# Side-chain swaps in a minibinder against a GLPGLI family protein

The binder covered a mixed surface of strands, loops and a short helical stretch on its target, a GLPGLI family protein from Flavobacteriaceae. Aromatic and aliphatic side chains lay among charged ones across this surface. All structures were computed, and so was each verdict on whether a swap strengthened binding, weakened it or left it alone; nothing was measured.

Target sequence: MASKILFLFSIILYSTISLGQARDTVYIQFNQKFKVMDKTEYQFSRREFNPEHIPKSYGYFIRQMEKDAWSDTHFHFSHAQRDSLTYKTFGGKPPLILKKSKSYLKDKQVLDINFFRTTPYPQICKTFEEEDSHEQDVVIFMIDEDEIKNDTLTLREVKFSRPVKQ

Starting binder, 87 residues: MTEFEKLKQEFIQMLEKYSRSKDKEIRELAKKALEIINKGLVAPEALDNLVLGAMDHHGRISPKKLLKKILEYLETAAKIKKEREKQ

This is the structural model for those sequences.
């Protein structure tokens, strides 16, 4: 009886906070260790774009592999600074970069490889975007394990994209 | 070839494909965009930013809407370059 009341209160409080705030925040722990493009269960890869005179930008790919076959489905998360004309033309704003200690994540829900391994494709998309509009409806920070230094995390704000047919 | 060079090549190939579209508006928008690029009317840095911005949206908005934004960017960037070259 008391645990059910606490659970319901938590659900109501969670919903109220979300409605009274800009958007929920999702954290993704990214691991480049899966850079080999073979028959692994999942592929994690980071692409870096560094043209002259433009700040480095990152594309994070997380490809879900179905049993016995490669899926052409992959999730793309971009962290990219653009010039002001690009933002004016295509929308968006400069992505945030935050430096936090590991303790910052202590009370956060952090998605990792197991989320992508165990969650069906439609539910993964619903985590990051509104179903009808396909607009991203959460703030997303990518936490690349390669960027952890001296117990300090680098949190890179990213934009989620549905897979483009290749 | 670098990852960005591949993306830039894909961007140019996309414009070339659209310049042969049977849809007159798509065809004309793509041809105008290619003309501005090929004549060197925009700074290299502006073209590179455009490639990054436009390819984020390729396949996610209609080709006509994408091409309108691409041409808007190119025309504005060409105007900025021309103004900077004045004394």
């Amino acid at each position: 009886m008391a645990s059910k009341i606490l659970f319901l209160f938590s659900i109501i409080l969670y919903s109220t906070i979300s409605l009274g705030q800009a958007r929920d925040t999702v954290y993704i722990q990214f691991n480049q260790k899966f850079k080999v493009m073979d028959k692994t269960e999942y592929q994690f890869s980071r692409r870096e774009f560094n043209p002259e005179h433009i700040p480095k930008s990152y594309g994070y790919f997380i490809r879900q592999m179905e049993k016995d076959a490669w899926s052409d489905t992959h999730f793309h998360f971009s962290h990219a600074q653009r010039d002001s004309l690009t933002y004016k033309t295509f929308g968006g704003k400069p992505p945030l970069i935050l430096k936090k200690s590991k303790s910052y994540l202590k009370d956060k829900q952090v998605l990792d490889i197991n989320f992508f391994r165990t969650t069906p494709y439609p539910q993964i998309c619903k985590t990051f975007e509104e179903e009808d509009s396909h607009e991203q409806d959460v703030v997303i920070f990518m936490i690349d394990e390669d960027e952890i230094k001296n117990d300090t995390l680098t949190l890179r704000e990213v934009k989620f994209s549905r897979p483009v047919k290749q | 070839m670098t990852e960005f060079e591949k993306l830039k090549q894909e961007f140019i190939q996309m414009l070339e494909k659209y310049s042969r579209s049977k849809d007159k508006e798509i065809r004309e928008l793509a041809k105008k965009a290619l003309e501005i690029i090929n004549k060197g009317l925009v700074a290299p840095e502006a073209l590179d930013n455009l490639v990054l911005g436009a390819m984020d949206h390729h396949g996610r908005i209609s080709p006509k809407k994408l091409l309108k934004k691409i041409l808007e960017y190119l025309e504005t960037a060409a105007k900025i370059k021309k103004e900077r070259e004045k004394q």

In the starting model, binder helix 1 lay against target R47, F49 and P51. Helix 3 extended from that region across target I54, R82 and D83 to F90. The following loop reached target S161 and R162, and helix 4 met the target helix carrying L85, T86 and T89. Each mutant was compared with its parent, the best design at that point.

## Y73S

The Y73S mutant was predicted to bind far worse than the parent. Binder Y73, in helix 4, had formed a hydrogen bond with target D83 and rested against target L85, T86 and T89. With serine, the binder could not be placed reliably on the target. Serine kept a hydroxyl but lacked the ring's reach, although the contacts alone did not establish why it fared so poorly.

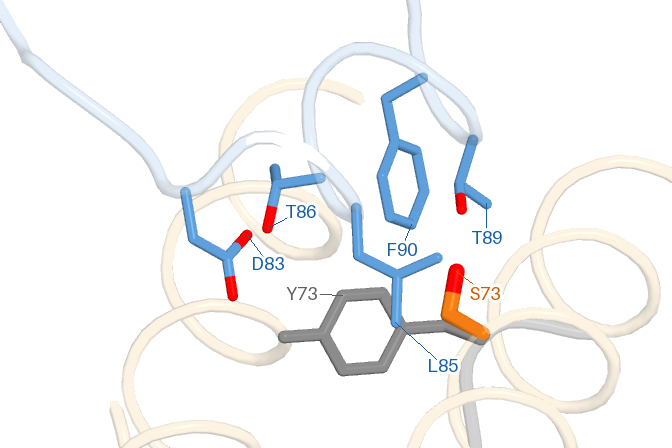
Y73S overlaid on the parent's pose, with the old side chain in gray, the new one in orange and target D83, L85, T86, T89 and F90 in blue. Only one of the repeated predictions is pictured each time, with dashes for its possible hydrogen bonds; the text goes by what most predictions agree on, which may be fewer bonds.

## K69S

K69S left predicted binding about the same, and the parent was retained. The lysine, in binder helix 4, had lain against target T89 and F90 and donated a hydrogen bond to the T89 backbone. Serine kept only the contact with F90. The interactions with T89 therefore seemed to add little, perhaps because a flexible lysine could hydrogen-bond just as well to water.

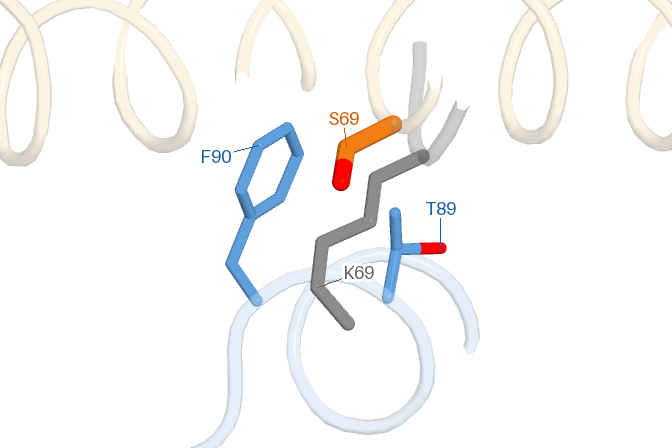
K69S beside target T89 and F90.

## L52W

With L52W, the binder was predicted to bind worse. The leucine in helix 3 had nestled against target F49, I54 and R82. Tryptophan preserved the hydrogen bond from its backbone to R82, but its side chain met target Y42, G59, H76 and S78 and hydrogen-bonded to Y42.

The binder as a whole moved. Its E3 lost the salt bridge to target R47, and its F4 left target P51. The indole was probably too large for the leucine's site, and the contacts of the new arrangement apparently did not compensate.

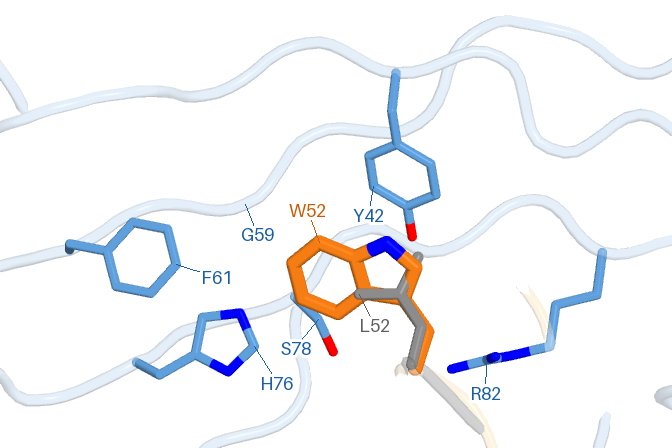
L52W with the parent overlaid on the new pose, among target Y42, G59, F61, H76, S78 and R82.

## E72S

The E72S mutant was predicted to bind about as well as the parent and was not carried forward. Binder E72, in helix 4, had only grazed target T89, and serine made no lasting contact with the target. Neither the charge nor the length of this peripheral side chain appeared to matter much.

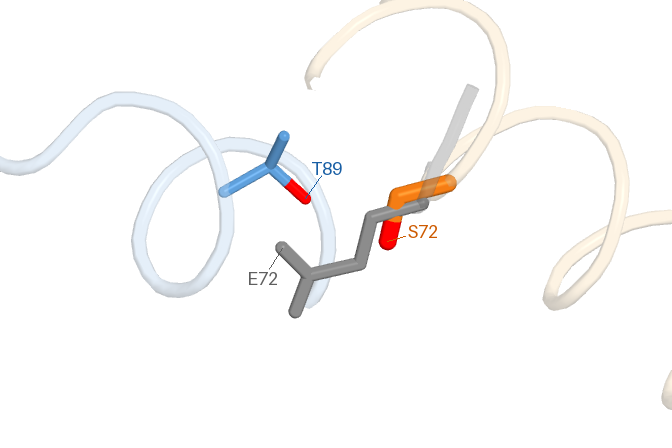
E72S next to target T89.

## Y73R

Y73R gave a mutant predicted to bind far worse. In the parent, the tyrosine had linked helix 4 to target D83, L85, T86 and T89, whereas the mutant yielded no dependable model of the complex. Arginine could in principle have paired with D83, but a long, charged side chain may have been a poor neighbor for target L85 and the nearby threonines.

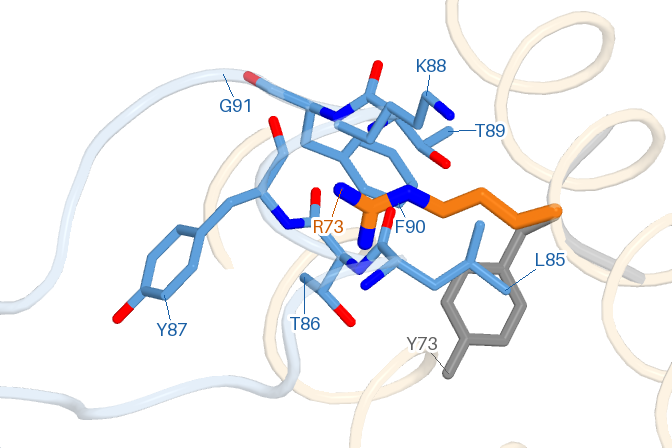
Y73R overlaid on the parent's pose, alongside the target stretch from L85 to G91.

## N49D

The binder carrying N49D was predicted to bind far worse. Its N49, in helix 3, had touched target I54 and D83 and hydrogen-bonded to the D83 backbone. With aspartate, the binding arrangement became uncertain. The swap preserved shape but replaced a hydrogen-bond donor with a negative charge beside the acidic D83, so repulsion and the cost of stripping water from a carboxylate were plausible causes.

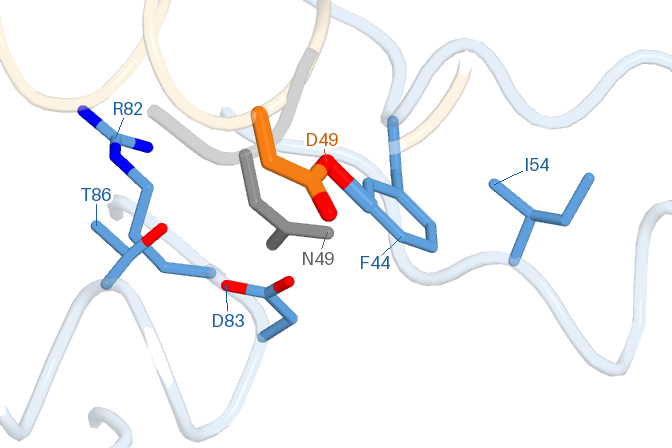
N49D with target F44, I54, R82, D83 and T86.

## Y73G

The Y73G mutant was predicted to bind better and became the parent. Glycine gave up the tyrosine's hydrogen bond to target D83 and only brushed target L85 and T89. Elsewhere, binder L50 moved its contact from target F90 to T86, and binder R60 gained a hydrogen bond to target S161.

The tyrosine's contacts were thus dispensable, and their loss could not by itself account for the serine and arginine results. Removing the side chain altogether may have let the helices settle differently against the target, but the contacts did not explain why glycine and serine differed so sharply.

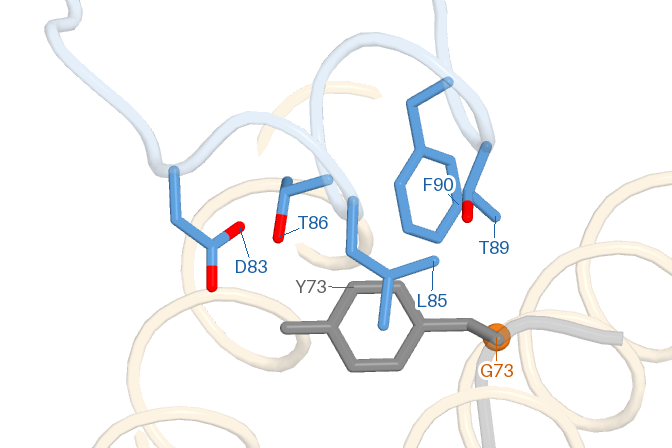
Y73G facing target D83, L85, T86, T89 and F90.

## N49Q

Adding N49Q produced a design predicted to bind better, and N49Q/Y73G became the parent. Glutamine stayed against target I54 and D83, though without the asparagine's hydrogen bond to the D83 backbone. Farther along the binder, D56 gained contact with target H76 and a hydrogen bond to target S78, while R60 exchanged its hydrogen bond to target S161 for one to the backbone of target H74. Binder L50 and L52 lost their packing with target T86 and R82, respectively.

Unlike aspartate, glutamine kept a neutral amide beside D83. Its extra methylene may have adjusted the seating of helix 3, since the new contacts arose away from the swap itself.

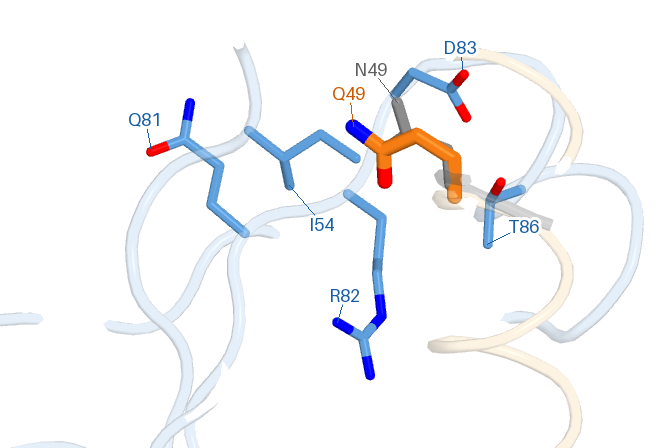
N49Q among target I54, Q81, R82, D83 and T86.

## Q49V

The Q49V mutant was predicted to bind far worse than this parent. Glutamine had reached target I54 and D83, whereas valine left the binder without a well-defined position. Short, branched and nonpolar, valine probably offered too little reach and no polar partner for the region around D83. Together, the variants at binder position 49 pointed to a preference for an uncharged amide.

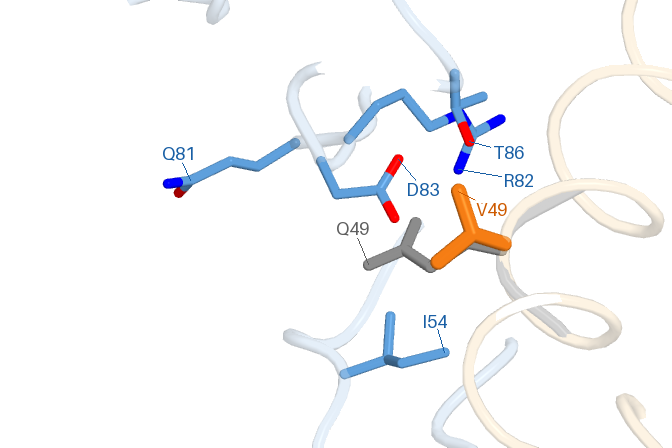
Q49V overlaid on the parent's pose, near target I54, Q81, R82, D83 and T86.

## L7R

With L7R in helix 1, the design was predicted to bind far worse. Leucine had made hydrophobic contact with target F49. Arginine instead hydrogen-bonded to target H76 and S161 in a displaced complex, in which binder E3 lost target R47 and F49 and came close to the like-charged target D38. Binder F4 also lost target P51. A charge at this position probably disrupted the nonpolar cluster that had located helix 1.

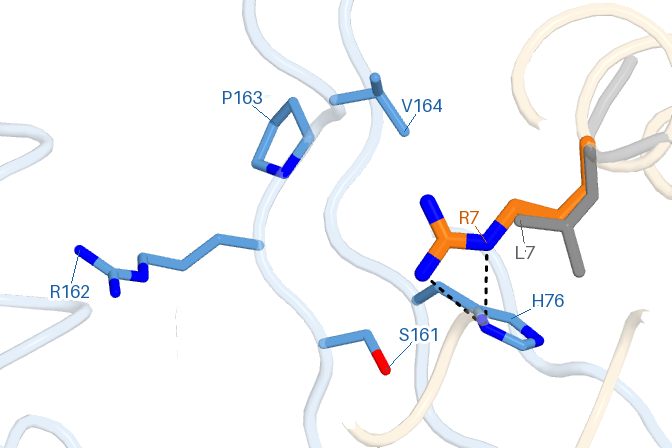
L7R with the parent overlaid on the new pose, beside target H76 and S161 through V164.

## L52A

L52A yielded a mutant predicted to bind far worse. In the parent, binder L52 had fitted against target F49, P51 and I54, with its backbone hydrogen-bonded to target R82. No trustworthy complex emerged with alanine, whose methyl group was presumably too small to cover that hydrophobic patch. Taken with the tryptophan result, this suggested a site suited to a medium-sized nonpolar side chain.

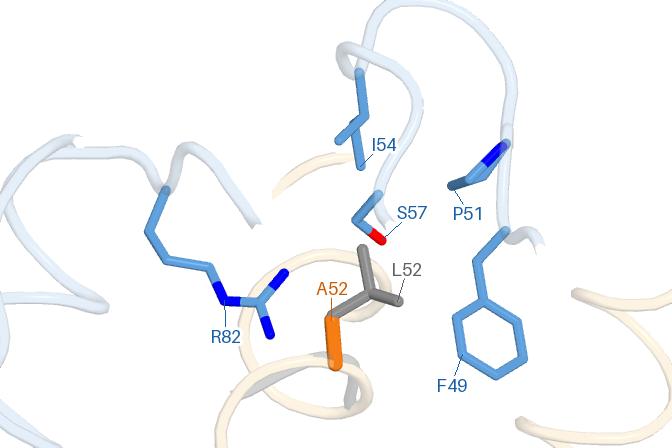
L52A overlaid on the parent's pose, with target F49, P51, I54, S57 and R82.

## E3I

The E3I mutant was predicted to bind far worse. Binder E3, in helix 1, had formed a salt bridge with target R47 and lain along target E48 and F49. Isoleucine met target F61 instead, as the binder slid into another position. Binder F4 and L7 parted from target P51 and F49, and the salt bridge between binder E10 and target R47 also disappeared. Charge pairing with R47 seemed to help hold helix 1 in register, a role that added hydrophobicity could not fill.

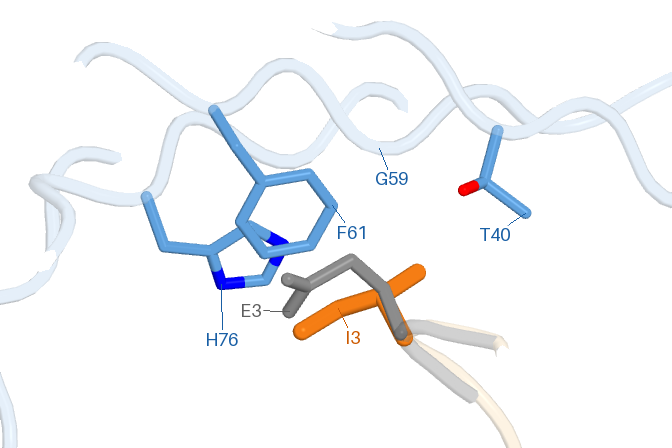
E3I with the parent overlaid on the new pose, near target T40, G59, F61 and H76.

## I61L

After the I61L swap, the binder was predicted to bind worse. Its I61, in the loop after helix 3, had made only glancing contact with target V164 and Q166, and leucine just skimmed V164. The neighboring binder R60, however, lost its hydrogen bond to the target H74 backbone and its contact with target P163. The branching of isoleucine may have helped shape the loop that presented R60, which would explain a cost from so conservative a swap.

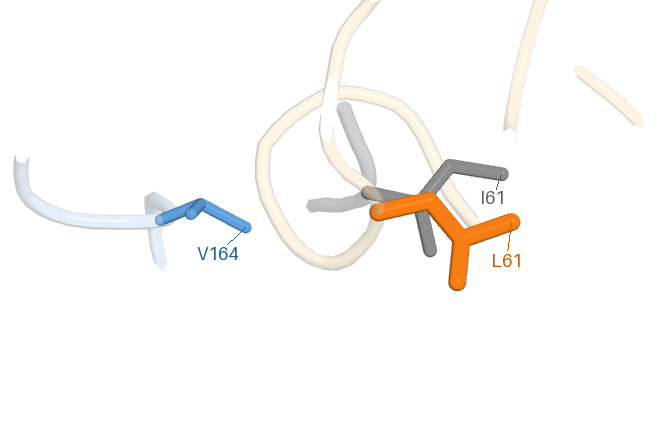
I61L next to target V164.

## G53I

G53I gave a design predicted to bind far worse. Binder G53, in helix 3, had sat at the edge of contact with target R82, T86 and F90. With isoleucine, the binder could not be positioned with any certainty. The glycine's sparse contacts probably reflected a narrow gap, too tight for a bulky side chain that branched close to the backbone.

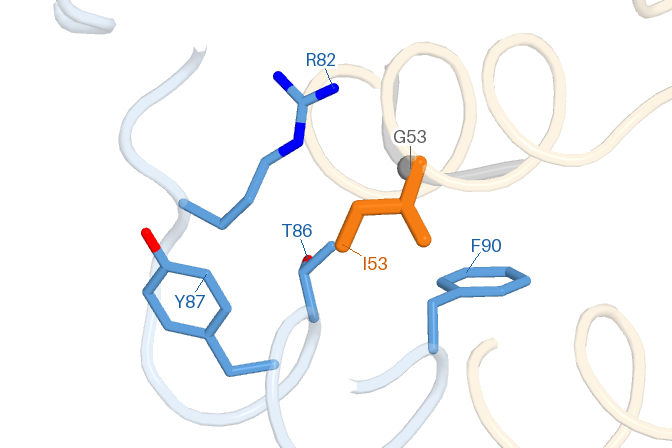
G53I overlaid on the parent's pose, facing target R82, T86, Y87 and F90.

## G53R

The G53R mutant was predicted to bind far worse as well. Where glycine had lightly touched target R82, T86 and F90, arginine gave no convincing bound arrangement. Crowding was again a likely cause, possibly compounded by a positive charge placed near target R82.

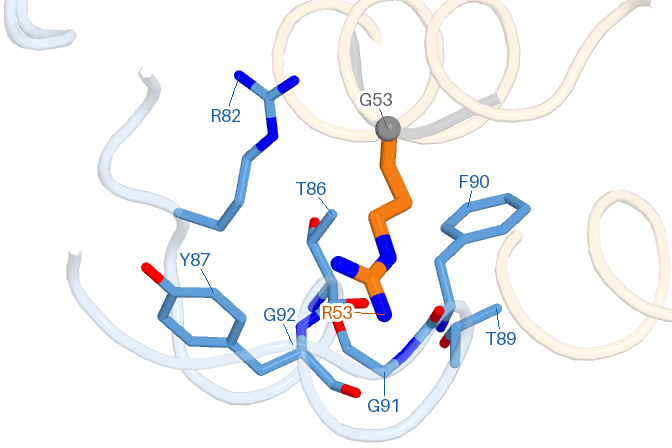
G53R overlaid on the parent's pose, with target R82, T86, Y87 and T89 through G92.

## G53A

With G53A, the binder was predicted to bind better, and the swap was kept. Alanine sat snugly against target R82 and F90, which glycine had scarcely reached. In exchange, binder A54 lost contact with target F90, and the hydrogen bonds from the binder L52 backbone to target R82 and from binder D56 to target S78 were lost. A methyl group apparently filled a space that could not hold isoleucine or arginine, and alanine's greater helix propensity may also have steadied helix 3.

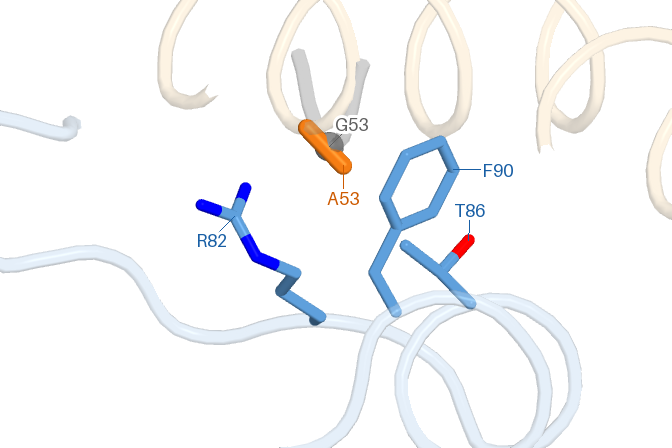
G53A with target R82, T86 and F90.

## N49Q/G53A/Y73G

The best design overall carried N49Q/G53A/Y73G and was predicted to bind far better than the starting binder. Its interface was modelled with confidence, and in it binder Q49 touched target I54, R82 and D83 and hydrogen-bonded to the D83 backbone, as the original asparagine had.

Final sequence: MTEFEKLKQEFIQMLEKYSRSKDKEIRELAKKALEIINKGLVAPEALDQLVLAAMDHHGRISPKKLLKKILEGLETAAKIKKEREKQ

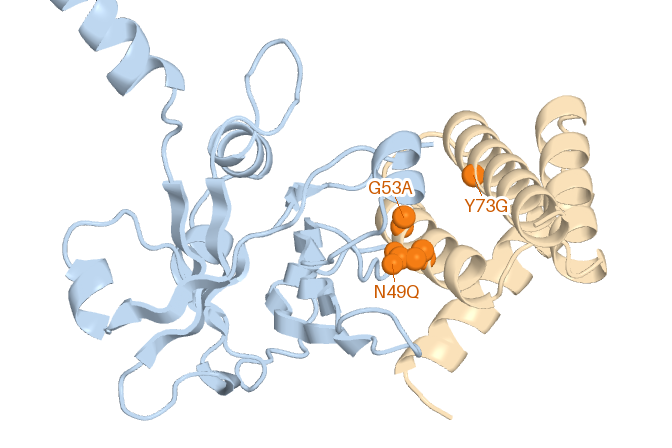
The whole final complex, with the target in pale blue, the binder in pale orange and the swapped positions of N49Q/G53A/Y73G as orange spheres.

## What the predictions favored at this surface

The predictions favored a binder that covered target F49, P51 and I54 with well-fitted nonpolar side chains, notably leucines at binder positions 7 and 52, and that paired a glutamate at position 3 with target R47. Beside target D83, they favored a neutral amide at binder position 49, with glutamine ahead of asparagine. Alanine did best at binder position 53, facing target R82 and F90, and glycine did best at position 73, facing the target helix. In the binder's loop, isoleucine was preferred to leucine at position 61, possibly because it supported the contacts of R60. Binder K69 and E72 each tolerated serine.

The swaps to avoid in the binder were those that put arginine at position 7, isoleucine at 3, a much larger or smaller side chain at 52, an acid or valine at 49, bulk at 53, or serine or arginine at 73. Every mutant that settled into a different position, pulling helix 1 from its contacts with target R47, F49 and P51, was predicted to bind worse despite the new contacts it made.